# Fitting a nanobody to a charged, partly aromatic site on a DUF6922 protein

How do you cover exposed hydrophobic side chains without stranding the charges around them? That is the problem on this DUF6922 domain-containing protein from Bacteroidales, where tryptophan, tyrosine and valine sit among acidic and basic residues. Every structure below, like every gain, loss or neutral effect, is a computational estimate rather than a measurement.

Target: MTANECINTFSNHLFWDVHKEDIDIDRHSKYIIKRVLEYGVWNDWMVLRIYYGLPRIVEEVKKMRDLEPRALAYIASISNTPKEEFRCYTYQHSIPQHWNF

Starting nanobody: QLQLVETGGGLVKPGGSLRLSCVVSGFISYFASMAWVRQAPGKELEWVSSINDEIDLVYYEDSVKGRFTISTDNAKNTLYLQMSSLKPEDTAVYYCARQDPPSRTYDYWGQGTQVTVSS

Here is the predicted structure of the unmutated complex.
């Protein structure tokens, strides 16, 4: 599957703020992975996993500053990776608790 | 709480330039879209320009393309609009706005800054 074929296969609803043809699947991997994990349907996840593979997806998720907790829990679970290895988990726990009180 | 504050508006002659700034404070997601939206007297809100902050894709309303440049400085949490070749038709209050997924609307707005283009 070529990069253009892969991009064209993703659900259009994932990319409401940019034109789909402007997306580069290799350069914008964190953006695409986050959108699929948070808003994708099953086919979007299957395409993502085929193109990047789970190890690459986990590597990219580790670099994210934020991710919905359900999406993070899913990735951590299916990859058998402790949630403490993910930046978005660690960053959220470093915010002073009194700001949320 | 997310706060947006615009500055940089003013009075300028046709053909002149201004740079608007929008300082964003509070908790910020890097996957958010930011925009400039304007409202001329007695008219509806008009989208001017937007940027997806993570992938640096920018978009412009046709009437400002080639004259306005949207950008960000993530170290200062600031959105910019560089306006050049200004026309009387650009006279408006300019707002910065932020869209946070999953919302497809702009939920966070600044108070606006006035731009007046007049002889």
């Amino acid at each position: 599957m070529t990069a253009n074929e892969c991009i064209n296969t993703f659900s259009n609803h994932l990319f409401w703020d940019v034109h789909k043809e402007d997306i580069d699947i290799d350069r914008h991997s964190k953006y695409i992975i986050k959108r699929v994990l948070e808003y994708g349907v099953w086919n979007d996840w299957m395409v993502l996993r085929i193109y990047y593979g789970l190890p690459r997806i986990v590597e990219e998720v580790k670099k994210m500053r934020d991710l919905e907790p359900r999406a993070l829990a899913y990735i951590a679970s299916i990859s058998n990776t402790p949630k403490e290895e993910f930046r978005c988990y660690t960053y959220q726990h470093s915010i002073p608790q009194h700001w949320n009180f | 709480q997310l706060q947006l504050v615009e500055t940089g508006g003013g009075l300028v002659k046709p053909g002149g330039s201004l740079r608007l700034s929008c300082v964003v404070s509070g908790f910020i997601s890097y996957f958010a879209s930011m925009a400039w939206v304007r409202q001329a007297p007695g008219k509806e809100l008009e989208w001017v320009s937007s940027i997806n902050d993570e992938i640096d894709l920018v978009y412009y309303e046709d009437s400002v393309k080639g004259r306005f440049t949207i950008s960000t400085d993530n170290a200062k949490n600031t959105l910019y609009l560089q306006m050049s070749s200004l026309k009387p038709e650009d006279t408006a209050v300019y707002y910065c706005a932020r869209q946070d997924p999953p919302s497809r609307t702009y939920d966070y707005w600044g108070q606006g800054t006035q731009v007046t283009v007049s002889s």

Numbering is sequential along each chain, with no antibody scheme. Each step is compared with the current lead, initially the starting nanobody.

## Step 1: N52I and Y59W

After N52I and Y59W, the binder is predicted to lose affinity. In its CDR2, Asn52 hydrogen-bonds to target Asp17, while Tyr59 bonds to target Asp22 and the His19 backbone. The variant has no reliable pose, but losing both the amide and the hydroxyl plausibly costs polar contacts.

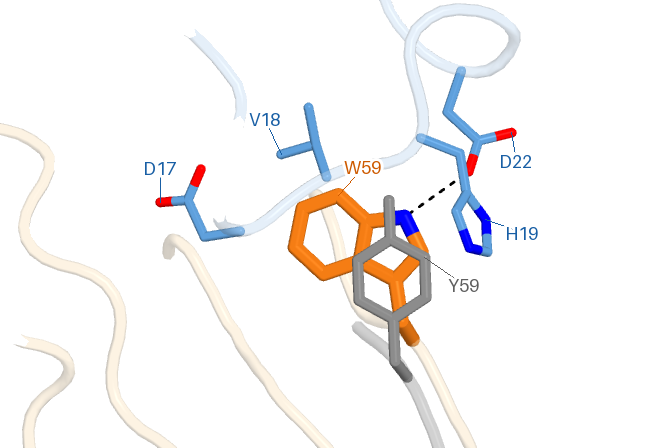
Y59W near target Asp17, Val18, His19 and Asp22, with the old side chain gray, the new one orange and target residues blue. In every panel, a dashed line is a polar contact in that particular model; the text follows the consensus of the predictions, so the two can differ.

## Step 2: Y59Q

The binder with Y59Q is a far weaker predicted hit than the current lead. Besides hydrogen-bonding, Tyr59 rests against target Val18 and His19. The variant cannot be placed confidently, but glutamine probably lacks the reach and flat surface to do both jobs.

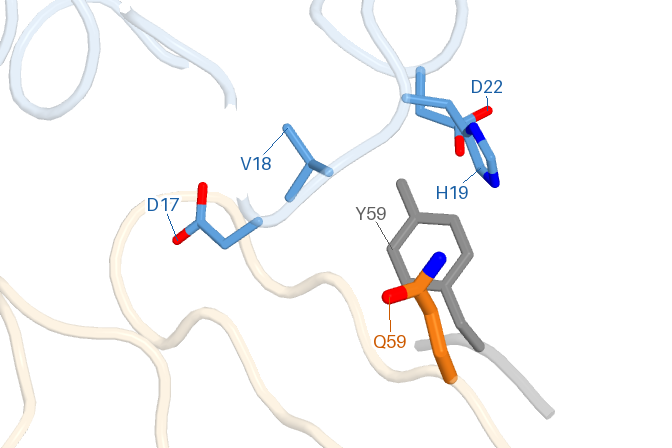
Y59Q beside target Val18, His19 and Asp22.

## Step 3: F31D

The F31D variant shows improved predicted binding and becomes the current lead. In CDR1, Phe31 lies against target Lys34, whereas aspartate only grazes target Lys34, Arg35 and Asp66. Negative charge may suit the two basic neighbours. Elsewhere, binder Glu54 gains a salt bridge to target Lys30.

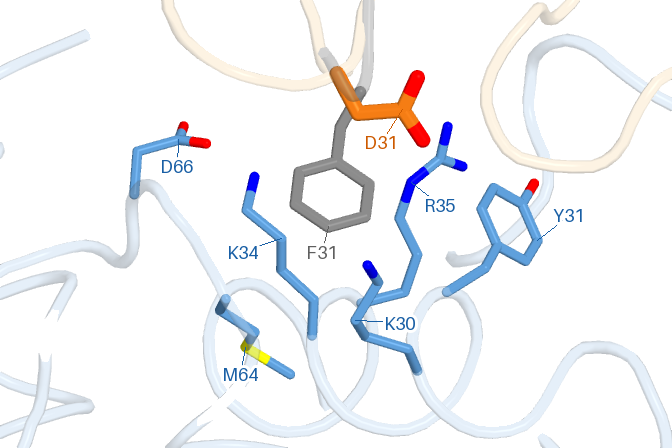
F31D among target Lys34, Arg35 and Asp66.

## Step 4: N52Q and L57I

After N52Q and L57I, computed affinity rises, and both carry forward. Gln52 keeps the hydrogen bond to target Asp17 and adds packing against target Val18 and Tyr31, presumably through its extra length. Ile57, like leucine, contacts target Val18 and Asp22. Binder Asp31 also gains a salt bridge to target Arg35. Neither mutation can be credited alone.

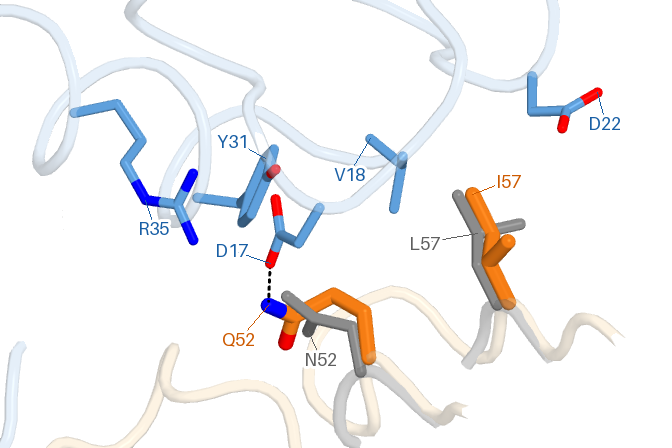
N52Q and L57I with target Asp17, Val18, Asp22 and Tyr31.

## Step 5: F27M and Y30R

With F27M and Y30R, the binder is modelled as a weaker hit. Met27 loses phenylalanine's contact with target Asp66. Binder Tyr30 spans target Lys30, Lys34, Met64 and Arg65, whereas arginine keeps only Arg65, where like charges may repel.

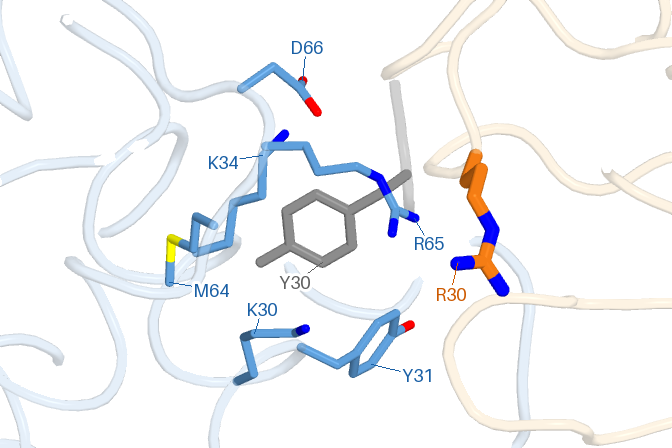
Y30R near target Lys30, Lys34, Met64 and Arg65.

## Step 6: G26S

The G26S variant shows reduced predicted binding. Glycine merely brushes target Trp99, and serine finds no lasting partner. However, binder Tyr30 loses contacts with target Arg65 and Asp66, and binder Asp31 loses its bridge to target Arg35. Glycine may permit a backbone shape that positions CDR1.

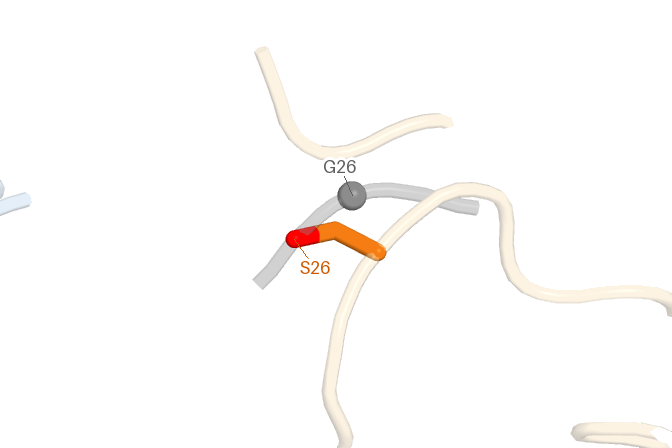
G26S, with the old binder laid onto the new pose and no target residue close enough to draw.

## Step 7: S29I and S103D

After S29I and S103D, expect a loss in affinity. Both serines are peripheral, Ser29 near target Asp66 and Ser103 near target Trp16, and neither replacement holds a contact. Binder Tyr30 and Asp31 lose backbone hydrogen bonds to the target, suggesting that CDR1 is disturbed.

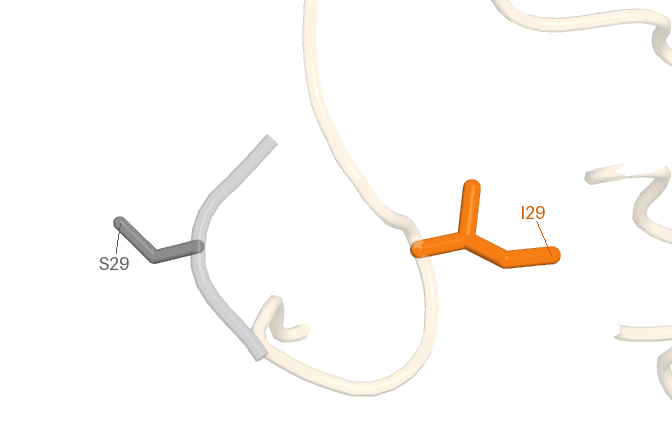
S29I, with the old binder laid onto the new pose and no target residue within drawing range.

## Step 8: D31E

The binder with D31E is a weaker computed hit. Asp31 forms salt bridges to both Lys34 and Arg35 on the target, while glutamate bridges only to Lys34. The charge is identical, so the longer side chain probably fits less well.

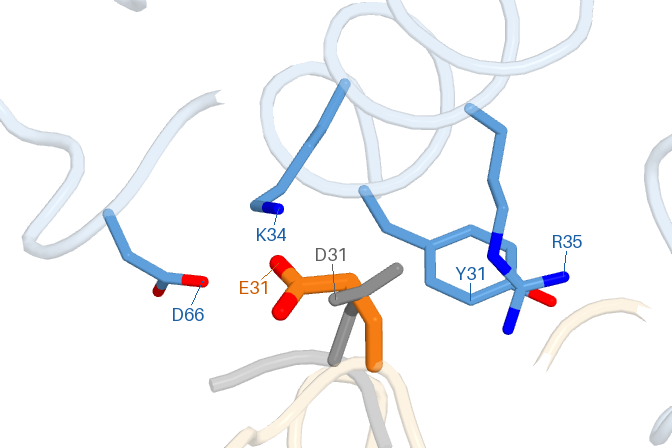
D31E beside target Lys34, Arg35 and Asp66.

## Step 9: I55L and P101I

The I55L, P101I variant shows improved modelled binding and takes over as the current lead. Leu55 preserves packing against target Val18, His28 and Tyr31 and adds a backbone hydrogen bond to His28. In CDR3, Ile101 trades proline's packing against target Trp16 and Tyr39 for a backbone bond to Trp16, plausibly using the NH that proline lacks. Either mutation could drive the gain.

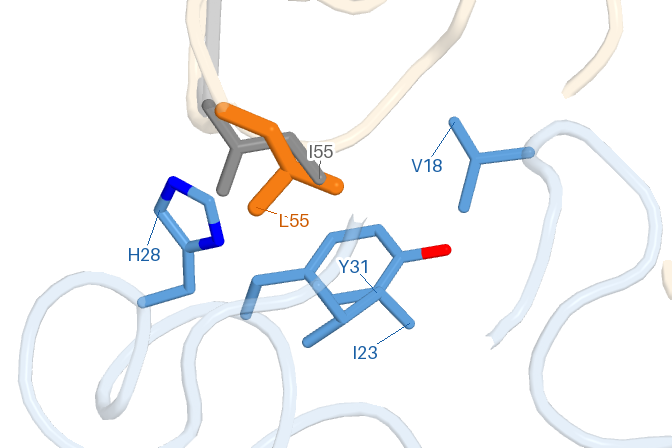
I55L among target Val18, Ile23, His28 and Tyr31.

## Step 10: I57N and P102Q

After I57N and P102Q, predicted affinity falls steeply. Ile57 normally covers target Val18, and Pro102 sits against target Trp16 and Tyr39. No dependable pose emerges, but polar amides are probably poor substitutes on these nonpolar surfaces.

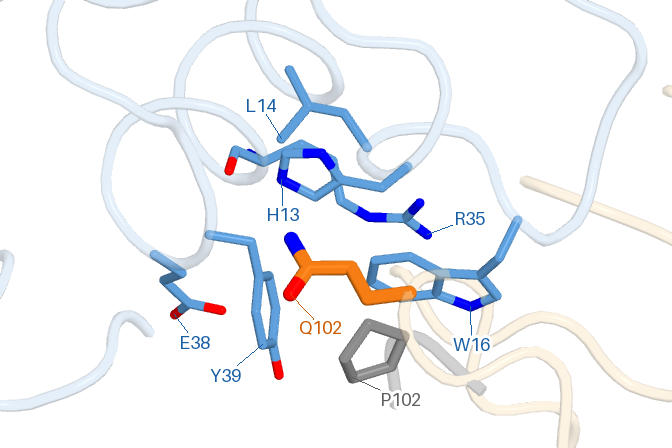
P102Q laid onto the earlier design's pose, near target Trp16 and Tyr39.

## Step 11: F27R and S29N

With F27R and S29N, the binder is a much weaker predicted hit. Both positions let go of target Asp66, and Asn29 bonds to target Lys34 instead. The pose shifts, and binder Tyr30 loses its hold on target Lys30 and Lys34, which may account for much of the cost.

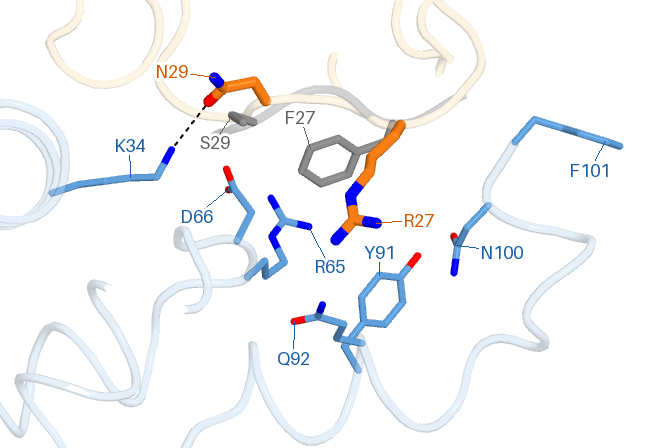
F27R and S29N with target Lys34, Arg65 and Asp66.

## Step 12: D100K and R104N

The D100K, R104N variant shows essentially unchanged computed binding and is not kept. Both CDR3 positions only skim target Trp16, before and after. That may explain why the charge changes are tolerated, although binder Gln99 and Ile101 lose contacts with that tryptophan.

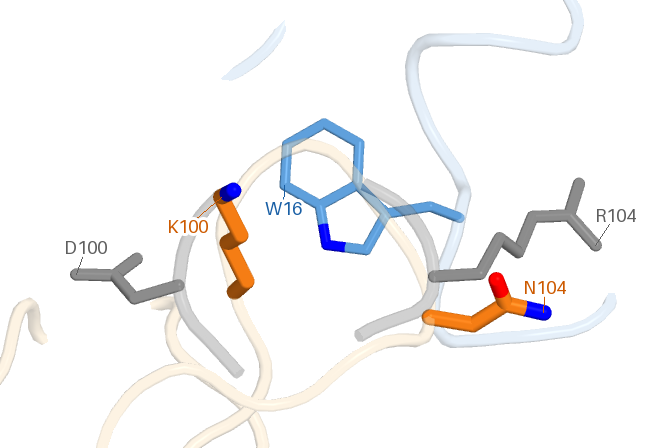
D100K and R104N near target Trp16, with the old binder laid onto the new pose.

## Step 13: L55D

After L55D, a large loss in affinity is predicted. Leucine nestles among target Val18, His28 and Tyr31. The variant has no trustworthy pose, but the likely problem is the cost of stripping water from a carboxylate in a largely hydrophobic patch.

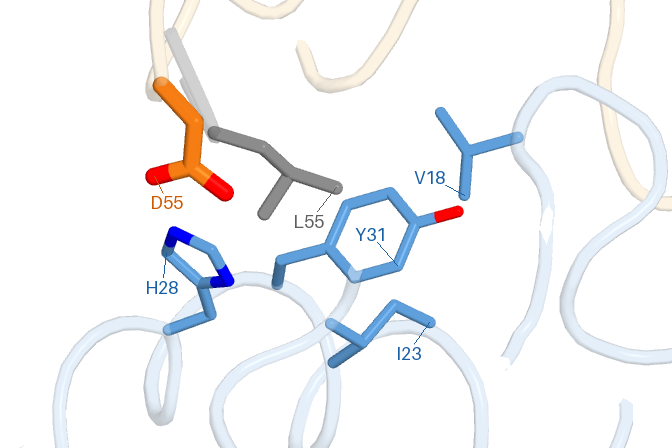
L55D laid onto the earlier design's pose, among target Val18, Ile23, His28 and Tyr31.

## Step 14: S29L and Q99R

The binder with S29L and Q99R is a weaker modelled hit. Gln99 leans on target Trp16, whereas arginine hydrogen-bonds to it and contacts target Asp17. Leu29, however, loses serine's bond to target Asp66, the pose moves, and binder Phe27 and Tyr30 shed contacts. The CDR1 losses seem to outweigh anything arginine adds.

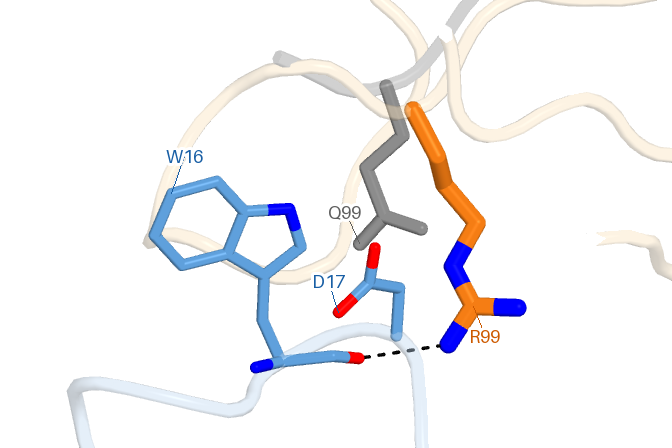
Q99R beside target Trp16 and Asp17.

## Step 15: I101Y and R104T

The I101Y, R104T variant is predicted to bind less well. Tyr101 reaches target Tyr39 but gives up the backbone bond to target Trp16, and Thr104 loses arginine's faint contact there. Step 12 tolerates losing that same bond, so the contacts do not fully explain this result.

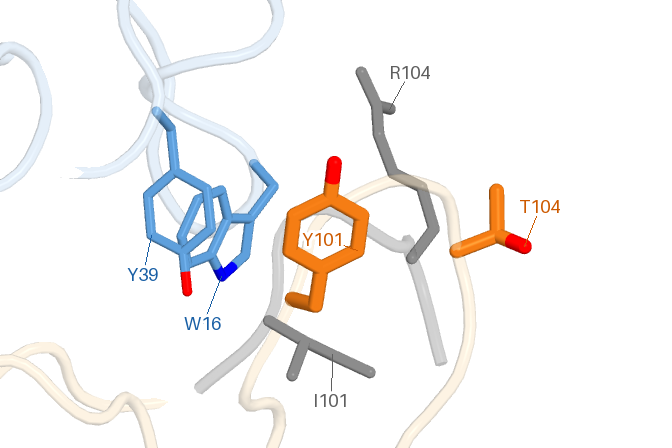
I101Y and R104T with target Trp16 and Tyr39.

## Step 16: I57T and D100L

After I57T and D100L, expected affinity drops sharply. Thr57 loses isoleucine's packing against target Val18 and Asp22, while position 100 stays marginal. The binder shifts, and its Leu55 no longer bonds to target His28. Together with step 10, this suggests that position 57 needs nonpolar bulk, though neither step isolates it.

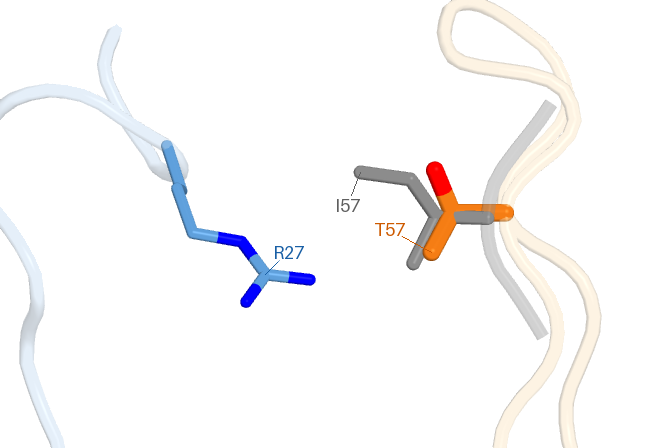
I57T near target Arg27, with the old binder laid onto the new pose.

## What this target wants

The best design is the lead from step 9, carrying F31D, N52Q, I55L, L57I and P101I. It has a confidently modelled interface and far better predicted binding than the start.

Final nanobody: QLQLVETGGGLVKPGGSLRLSCVVSGFISYDASMAWVRQAPGKELEWVSSIQDELDIVYYEDSVKGRFTISTDNAKNTLYLQMSSLKPEDTAVYYCARQDIPSRTYDYWGQGTQVTVSS

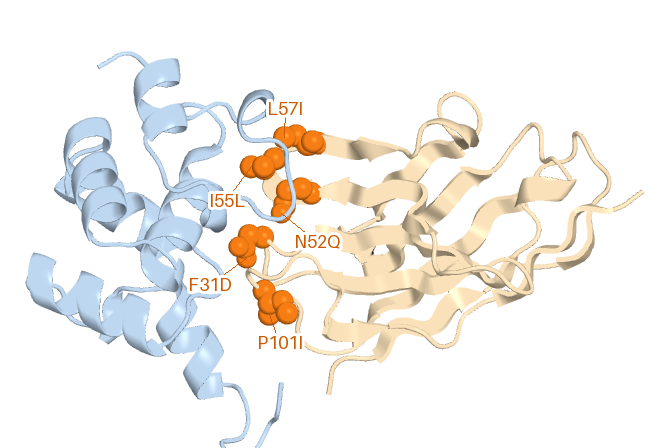
The final complex, with the target pale blue, the binder pale orange and side chains that differ from the start as orange spheres.

In CDR1, the predictions favor a short acid, Asp31, facing target Lys34 and Arg35, and an aromatic Tyr30 across target Lys30, Lys34 and Met64. They also favor keeping binder Gly26, along with Phe27 and a small, polar Ser29 against target Asp66.

In CDR2, they favor aliphatic Leu55 and Ile57 around target Val18, flanked by hydrogen bonds from binder Gln52 to target Asp17 and from binder Tyr59 to target His19 and Asp22. In CDR3, the preferred design meets target Trp16 with Gln99, the Ile101 backbone and the Pro102 ring, while binder positions 100 and 104 look more permissive.

On the binder, the predictions argue against an acid at 55, a longer acid at 31 and replacing Tyr59. More tentatively, since these come only from paired mutations, they disfavor polar residues at 57 or 102 and larger side chains at 29.